# Designing a minibinder against gamma-glutamyl kinase

How does a small protein hold a surface that is part exposed backbone and part grease? This site on gamma-glutamyl kinase from Paracoccus offers a strand edge that needs hydrogen-bond partners, beside hydrophobic side chains and a few acidic ones.

The target: MLIFWDQRLVFLATPKAGSTAIEVALESLASASLLRPDALKHTNIATYRRFVGPWLSAQTGADFTTVALMRDPVDWLRSWYRFKLRDDHDDPRHAMDGINFSDFATRYAAGQHPEIGSQSAFLTDGDHRVDCIFRYEDIASFVDFLETRLDCAIELPRINVPPSVDVHLREQAEARLRHAMARDLDVYASLYSRG

The starting binder, 79 residues long: RRERRRLIFSSDDGDFSYLFDFDVDDDESHYKIKIKTGDSEDDPDNYVTVYFHLDDDFDSDLVLKMIDFFFRLYKALKE

Predicted complex (target, then binder):
Amino acid sequence: MLIFWDQRLVFLATPKAGSTAIEVALESLASASLLRPDALKHTNIATYRRFVGPWLSAQTGADFTTVALMRDPVDWLRSWYRFKLRDDHDDPRHAMDGINFSDFATRYAAGQHPEIGSQSAFLTDGDHRVDCIFRYEDIASFVDFLETRLDCAIELPRINVPPSVDVHLREQAEARLRHAMARDLDVYASLYSRG
Amino acid sequence: RRERRRLIFSSDDGDFSYLFDFDVDDDESHYKIKIKTGDSEDDPDNYVTVYFHLDDDFDSDLVLKMIDFFFRLYKALKE
Repeated sequence: MLIFWDQRLVFLATPKAGSTAIEVALESLASASLLRPDALKHTNIATYRRFVGPWLSAQTGADFTTVALMRDPVDWLRSWYRFKLRDDHDDPRHAMDGINFSDFATRYAAGQHPEIGSQSAFLTDGDHRVDCIFRYEDIASFVDFLETRLDCAIELPRINVPPSVDVHLREQAEARLRHAMARDLDVYASLYSRG
Repeated sequence: RRERRRLIFSSDDGDFSYLFDFDVDDDESHYKIKIKTGDSEDDPDNYVTVYFHLDDDFDSDLVLKMIDFFFRLYKALKE
């Protein structure tokens, strides 16, 4: 979580929905950056509304605007798959057993990775959600918002938008995954903010 | 020139201590603060780590209040 005190803005850092270049640039501009532990770094909207928002309001008499990124739900899960593959070496709880992405996606859709959660669970709390959600794949819109709100120029190093999934999902695995991700897909589709 | 400083605060009940490690940059006032929340110094999950940039409207008194708040929040999240 990043707090921009003077601008009354809070960035909620969705896990696996950012790049290192973006995170470093935002941390250099923020008044407060929660770096560890992951529960604070990745403060979700429910925790924000229960604890952080009320505290900020008590200090300032103002409501802070919340902003976050959301990634394409399938590419987001691919980022988790790659992370788990790198983390697999010494912990049996992290063992991937050489499974491909279709098998991982099937396990996720079956609820076998509750530790991953979902982007919709991070970004929404019942009918409430983060005030401003931008697509990671449209990072220019997010940068334009920040430049306007912070009244600054933000220069990012080259952003390597990861290619979409190199490994094709098998038809049955894709159907199961999209069914399990229905809320994520609905939230992501609603973010078309050309307006 | 960077300068590392360590400050130790204890809770009123003595259950934990605050450990402040921070660097002072010549160009800007910014602080990296670690708050020890567990017994092992080698486990990064035993620290709340926050990075602050101070200015005229975001001062040290406010930073101290915010540190206390984030520590209390982390304890609440562990329950």

At the start, the binder's fourth strand paired with target S31 to R36, while its helix covered target W5, L40, F51 and W55. Every structure and outcome here was computed by comparing predicted interfaces, and none was measured.

## 1. Positions 53, 62 and 66

H53D, L62Q and M66I presumably made the binder far inferior to the running best, the starting design. No reliable binding arrangement emerged. Binder H53 had paired with target S31, L62 had touched target W5, and M66 had covered target I3, W5 and W55. Polar glutamine may suit that greasy patch poorly, but the replacements were not separated.

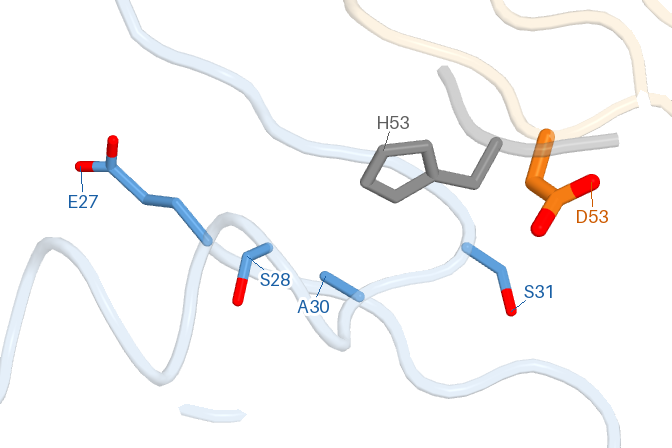
H53D near target E27, S28, A30 and S31, with the old side chain gray, the new one orange and target residues blue. Dashes in these pictures mark polar contacts in a single prediction; a bond that most other predictions lack is treated as absent in the text.

## 2. Positions 48, 57 and 70

The V48K, D57F and F70L variant lost much of its predicted affinity. Binder F57 reached target W5, but K48 left target L40, and L70 kept target L34 while losing M1 and I3. The binder shifted and its strand pairing rearranged, perhaps for want of those hydrophobic supports.

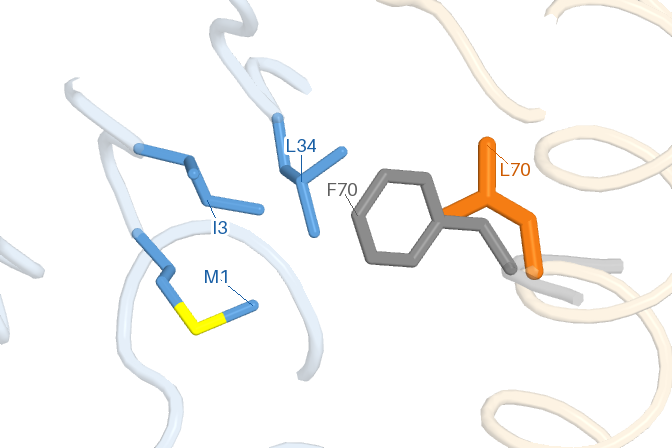
F70L beside target M1, I3 and L34.

## 3. Positions 48, 53 and 66

Predicted binding after V48L, H53F and M66R was sharply reduced. Again the model could not place the binder with confidence. One suspect was arginine, which put a charge where methionine had lain among the target's hydrophobic side chains.

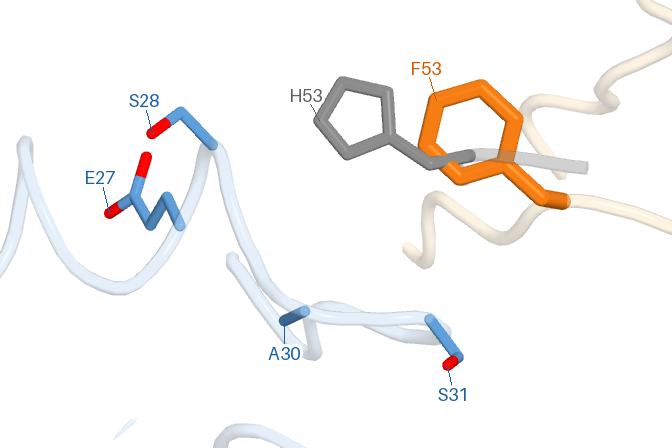
H53F beside target E27, S28, A30 and S31.

## 4. Positions 51, 58 and 74

Y51L, F58R and Y74A left the modelled grip about as it was, and were not kept. Binder L51 preserved the backbone bond to target S33, which needs no particular side chain, and A74 still touched target P37 and L40. Binder R58 gave up target W5 and S31 without apparent net cost.

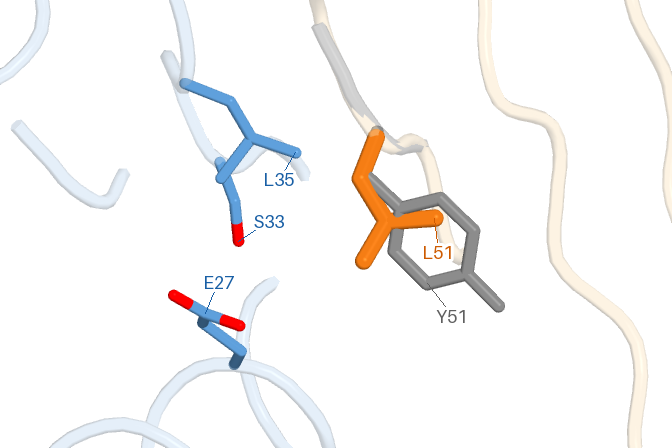
Y51L beside target E27, S33 and L35.

## 5. Positions 51, 57 and 58

The Y51Q, D57S and F58L mutant looked like an improvement in the prediction, and became the running best. Binder Q51 kept the pairing with target S33, while adding a hydrogen bond to the target's E27 backbone and contact with L35. Serine removed a negative charge near target D6, and binder L58 still rested on target W5 and S31. Both the new bond and the relieved repulsion could have helped.

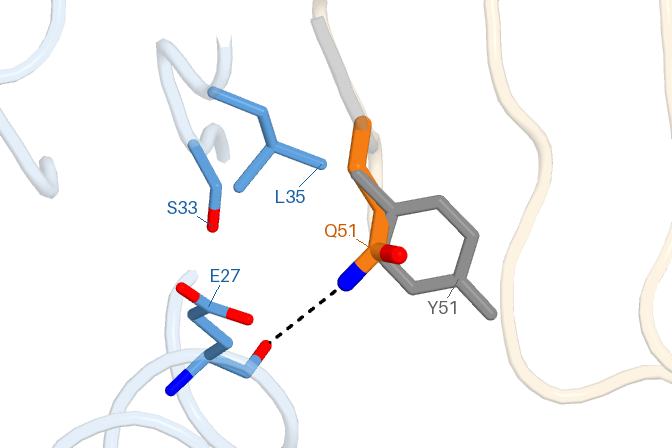
Y51Q beside target E27, S33 and L35.

## 6. Positions 47, 48 and 58

With Y47R, V48I and L58Y in place, the binder underperformed the running best in the model. Binder R47 settled against target R36, I48 stayed on target L40, and Y58 traded target S31 for a hydrogen bond to D6. Elsewhere, binder H30 lost target S28 and binder P44 lost target R36, losses that may have outweighed the gains.

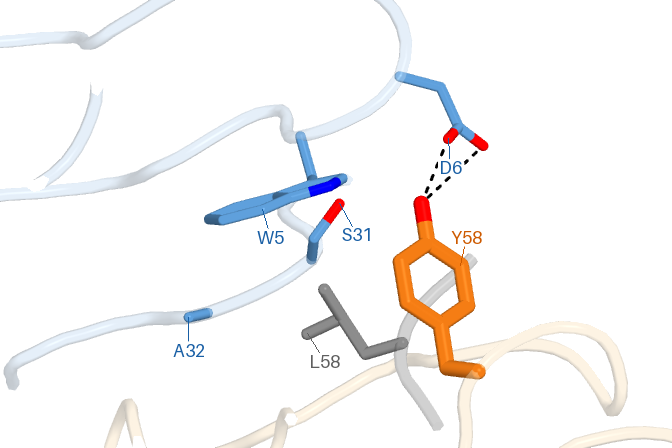
L58Y beside target W5, D6, S31 and A32.

## 7. Positions 50, 65 and 77

V50T, K65F and L77G presumably made the binder inferior to the running best. Binder F65 leaned on target W55 and Q59, which lysine had only grazed, and position 50 remained marginal. Glycine, however, lost leucine's contact with target T47 and may have destabilized the helix end.

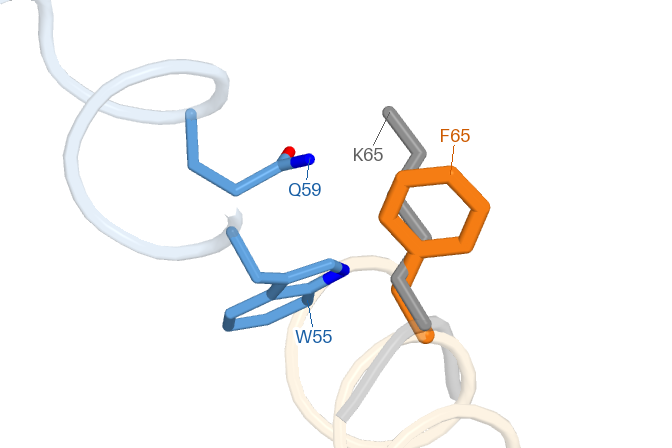
K65F beside target W55 and Q59.

## 8. Positions 45, 56 and 66

The D45E, D56S and M66I variant gained predicted affinity and became the running best. Neither aspartate had held the target steadily. Now the longer binder E45 reached target P37 and hydrogen-bonded to the D38 backbone, despite the like charge, while binder S56 met target S31. Binder I66 kept target W5 and W55, so M66I alone probably did not explain round 1.

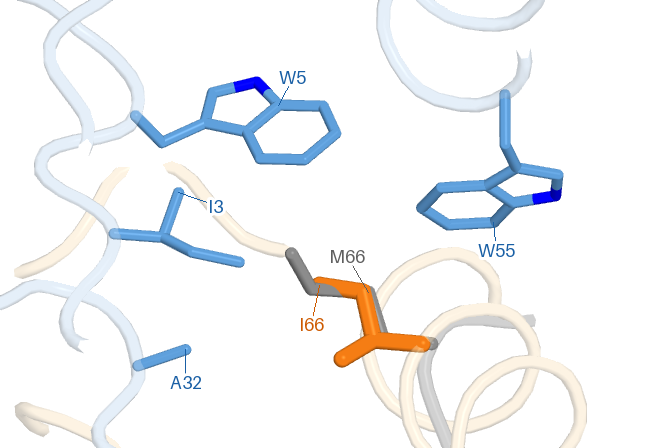
M66I beside target I3, W5, A32 and W55.

## 9. Positions 47, 52 and 70

Predicted binding after Y47F, F52L and F70M fell steeply. Binder position 47 remained peripheral, and L52 still touched target A32. But binder F70 had spanned target M1, I3, L34, L40 and V52, and methionine retained only L34. As in round 2, a broad ring seemed hard to replace.

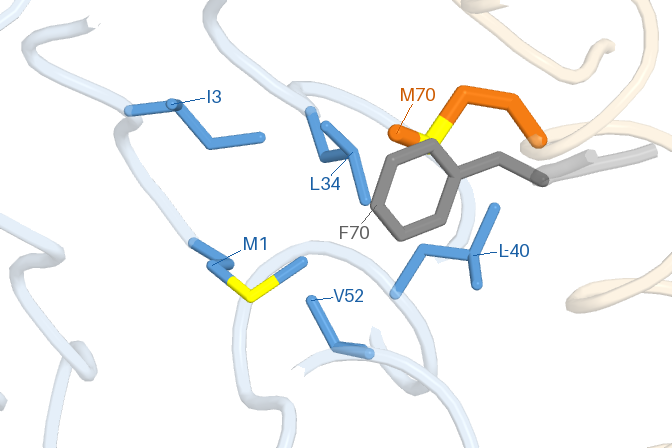
F70M beside target M1, I3, L34, L40 and V52.

## 10. Positions 44, 52 and 56

P44T, F52I and S56L greatly loosened the modelled grip. Binder T44 lost target R36, its neighbor E45 lost target D38, and L56 only brushed target S31. Removing proline may have unsettled that loop. Binder I52 kept target A32, so any cost of losing the ring was not evident in its contacts.

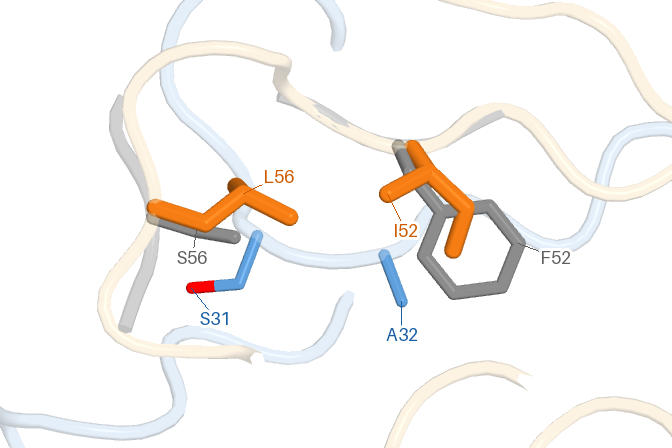
F52I and S56L beside target S31 and A32.

## 11. Positions 50, 52 and 77

The V50L, F52A and L77S mutant looked like a long step backward in the prediction. Binder L50 slipped from target L34, A52 hardly reached target A32, and S77 left target T47. All three changes thinned the packing, so none could take the blame alone.

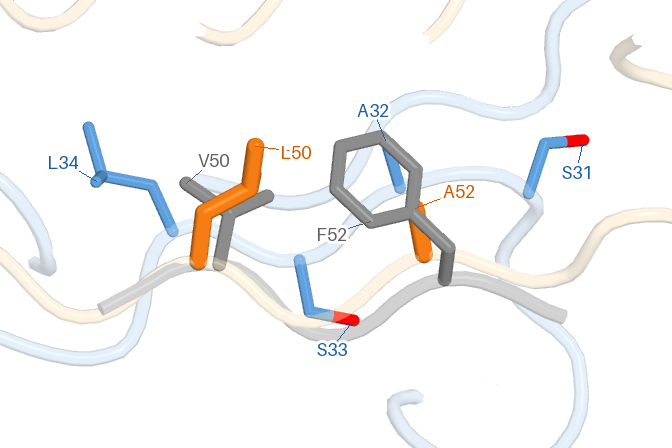
V50L and F52A beside target S31, A32, S33 and L34.

## 12. Positions 50, 53 and 65

With V50I, H53D and K65E in place, the binder roughly matched the running best in the model, and they were set aside. Binder I50 held target L34, E65 gained a hydrogen bond to target Q59, and D53 lost target L29 but kept the S31 backbone pairing. With H53D also tolerated, suspicion for round 1 fell on L62Q, though the background differed.

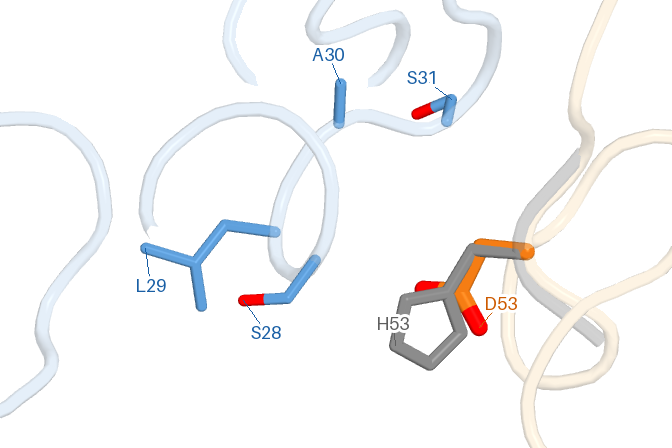
H53D beside target S28, L29, A30 and S31.

## 13. Positions 48, 65 and 69

V48L, K65T and F69P presumably made the binder far inferior to the running best. Binder L48 lost target P37, and T65 remained marginal. Binder F69 had covered target F51, V52 and W55, whereas proline kept only W55 and, lacking a backbone NH, probably strained the helix.

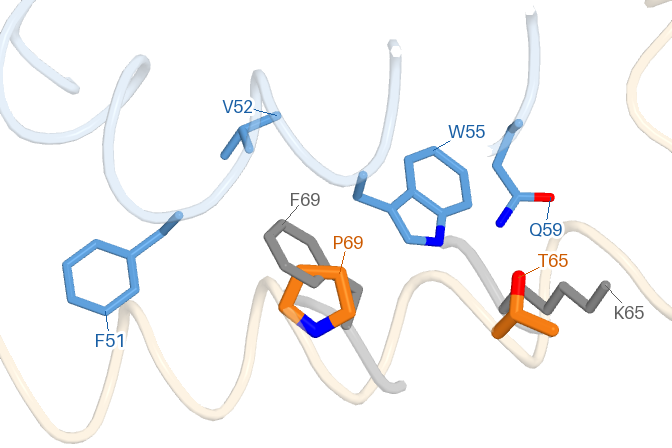
F69P and K65T beside target F51, V52, W55 and Q59.

## 14. Positions 45, 48 and 69

The E45Y, V48W and F69I variant suffered a large drop in predicted affinity. Binder Y45 lost the bond to target D38, while W48 kept valine's partners, target P37 and L40. Binder I69 no longer reached target F51, suggesting that hydrophobicity without a ring's reach was insufficient.

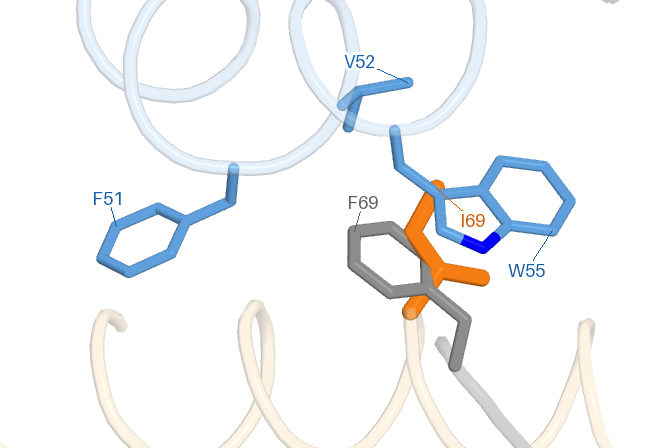
F69I beside target F51, V52 and W55.

## 15. Positions 49, 53 and 69

Predicted binding after T49Y, H53R and F69I was greatly reduced. Binder Y49 preserved the pairing with target L35 and R36, and R53 added a bond to the target's L29 backbone. Yet binder I69 held only target W55, making this recurring replacement the likeliest cause.

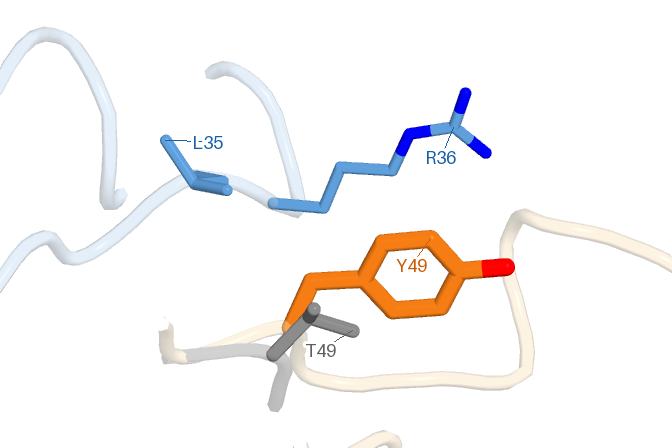
T49Y beside target L35 and R36.

## 16. Positions 45, 62 and 69

E45D, L62F and F69Y loosened the modelled grip. The shorter binder D45 lost target D38. Binder F62 kept target W5 and added Q59, but I66 lost W5, perhaps through crowding. Binder Y69 retained target V52 and W55, exchanging packing on F51 for a bond to its backbone. Keeping a ring may have limited the damage.

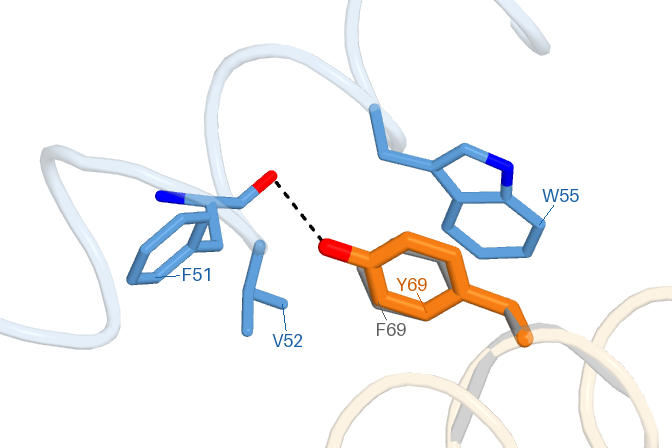
F69Y beside target F51, V52 and W55.

## 17. Positions 52, 65 and 74

The F52Y, K65L and Y74D mutant looked like a wash in the prediction, and was not kept. Binder Y52 stayed on target A32, and L65 only skimmed target W55 and Q59. Binder D74 kept target P37 but lost A39 and L40, so, as in round 4, tyrosine there seemed dispensable.

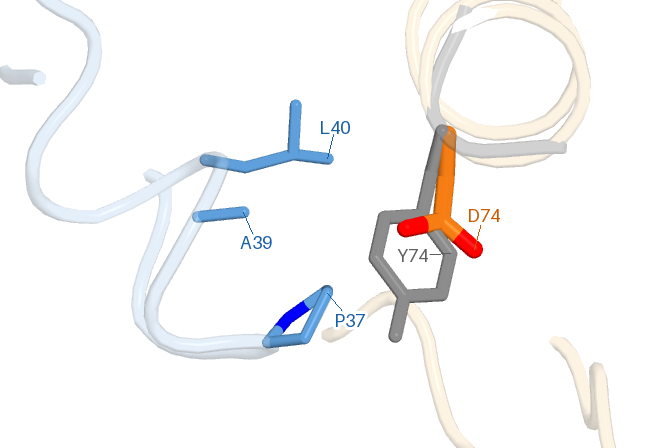
Y74D beside target P37, A39 and L40.

## What this target wants

The best design came from round 8, carrying Y51Q, D57S, F58L, D45E, D56S and M66I. Its interface was confidently modelled, and it was predicted to bind better than the start.

Its sequence: RRERRRLIFSSDDGDFSYLFDFDVDDDESHYKIKIKTGDSEDDPENYVTVQFHLDSSLDSDLVLKIIDFFFRLYKALKE

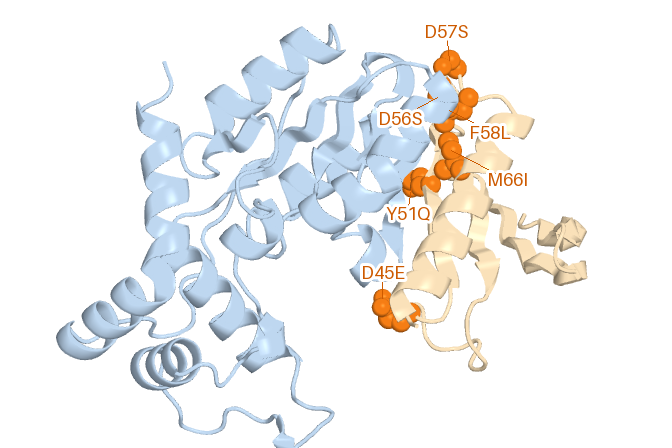
The final complex, with the target pale blue, the binder pale orange and side chains differing from the start as orange spheres.

Because replacements came in groups, these preferences are inferences. The predictions favor a binder strand paired through positions 49, 51 and 53 with target S31 to R36, supported by valine at 48 and an aromatic ring at 52. On the binder's helix, they favor phenylalanine at 69 against target F51, V52 and W55, and at 70 in the hollow around target L34. Aliphatic side chains suit 62 and 66 over target W5, and 73 and 77 farther along.

At the binder's edges, they favor glutamine at 51 and glutamate at 45, both long enough to reach target backbone, with serines at 56 and 57 replacing acids, the latter beside target D6. Positions 53, 65 and 74 appear forgiving. The predictions argue against losing the rings at 52, 69 or 70, putting polar groups at 62 or 66, shrinking 77, or placing proline within the helix.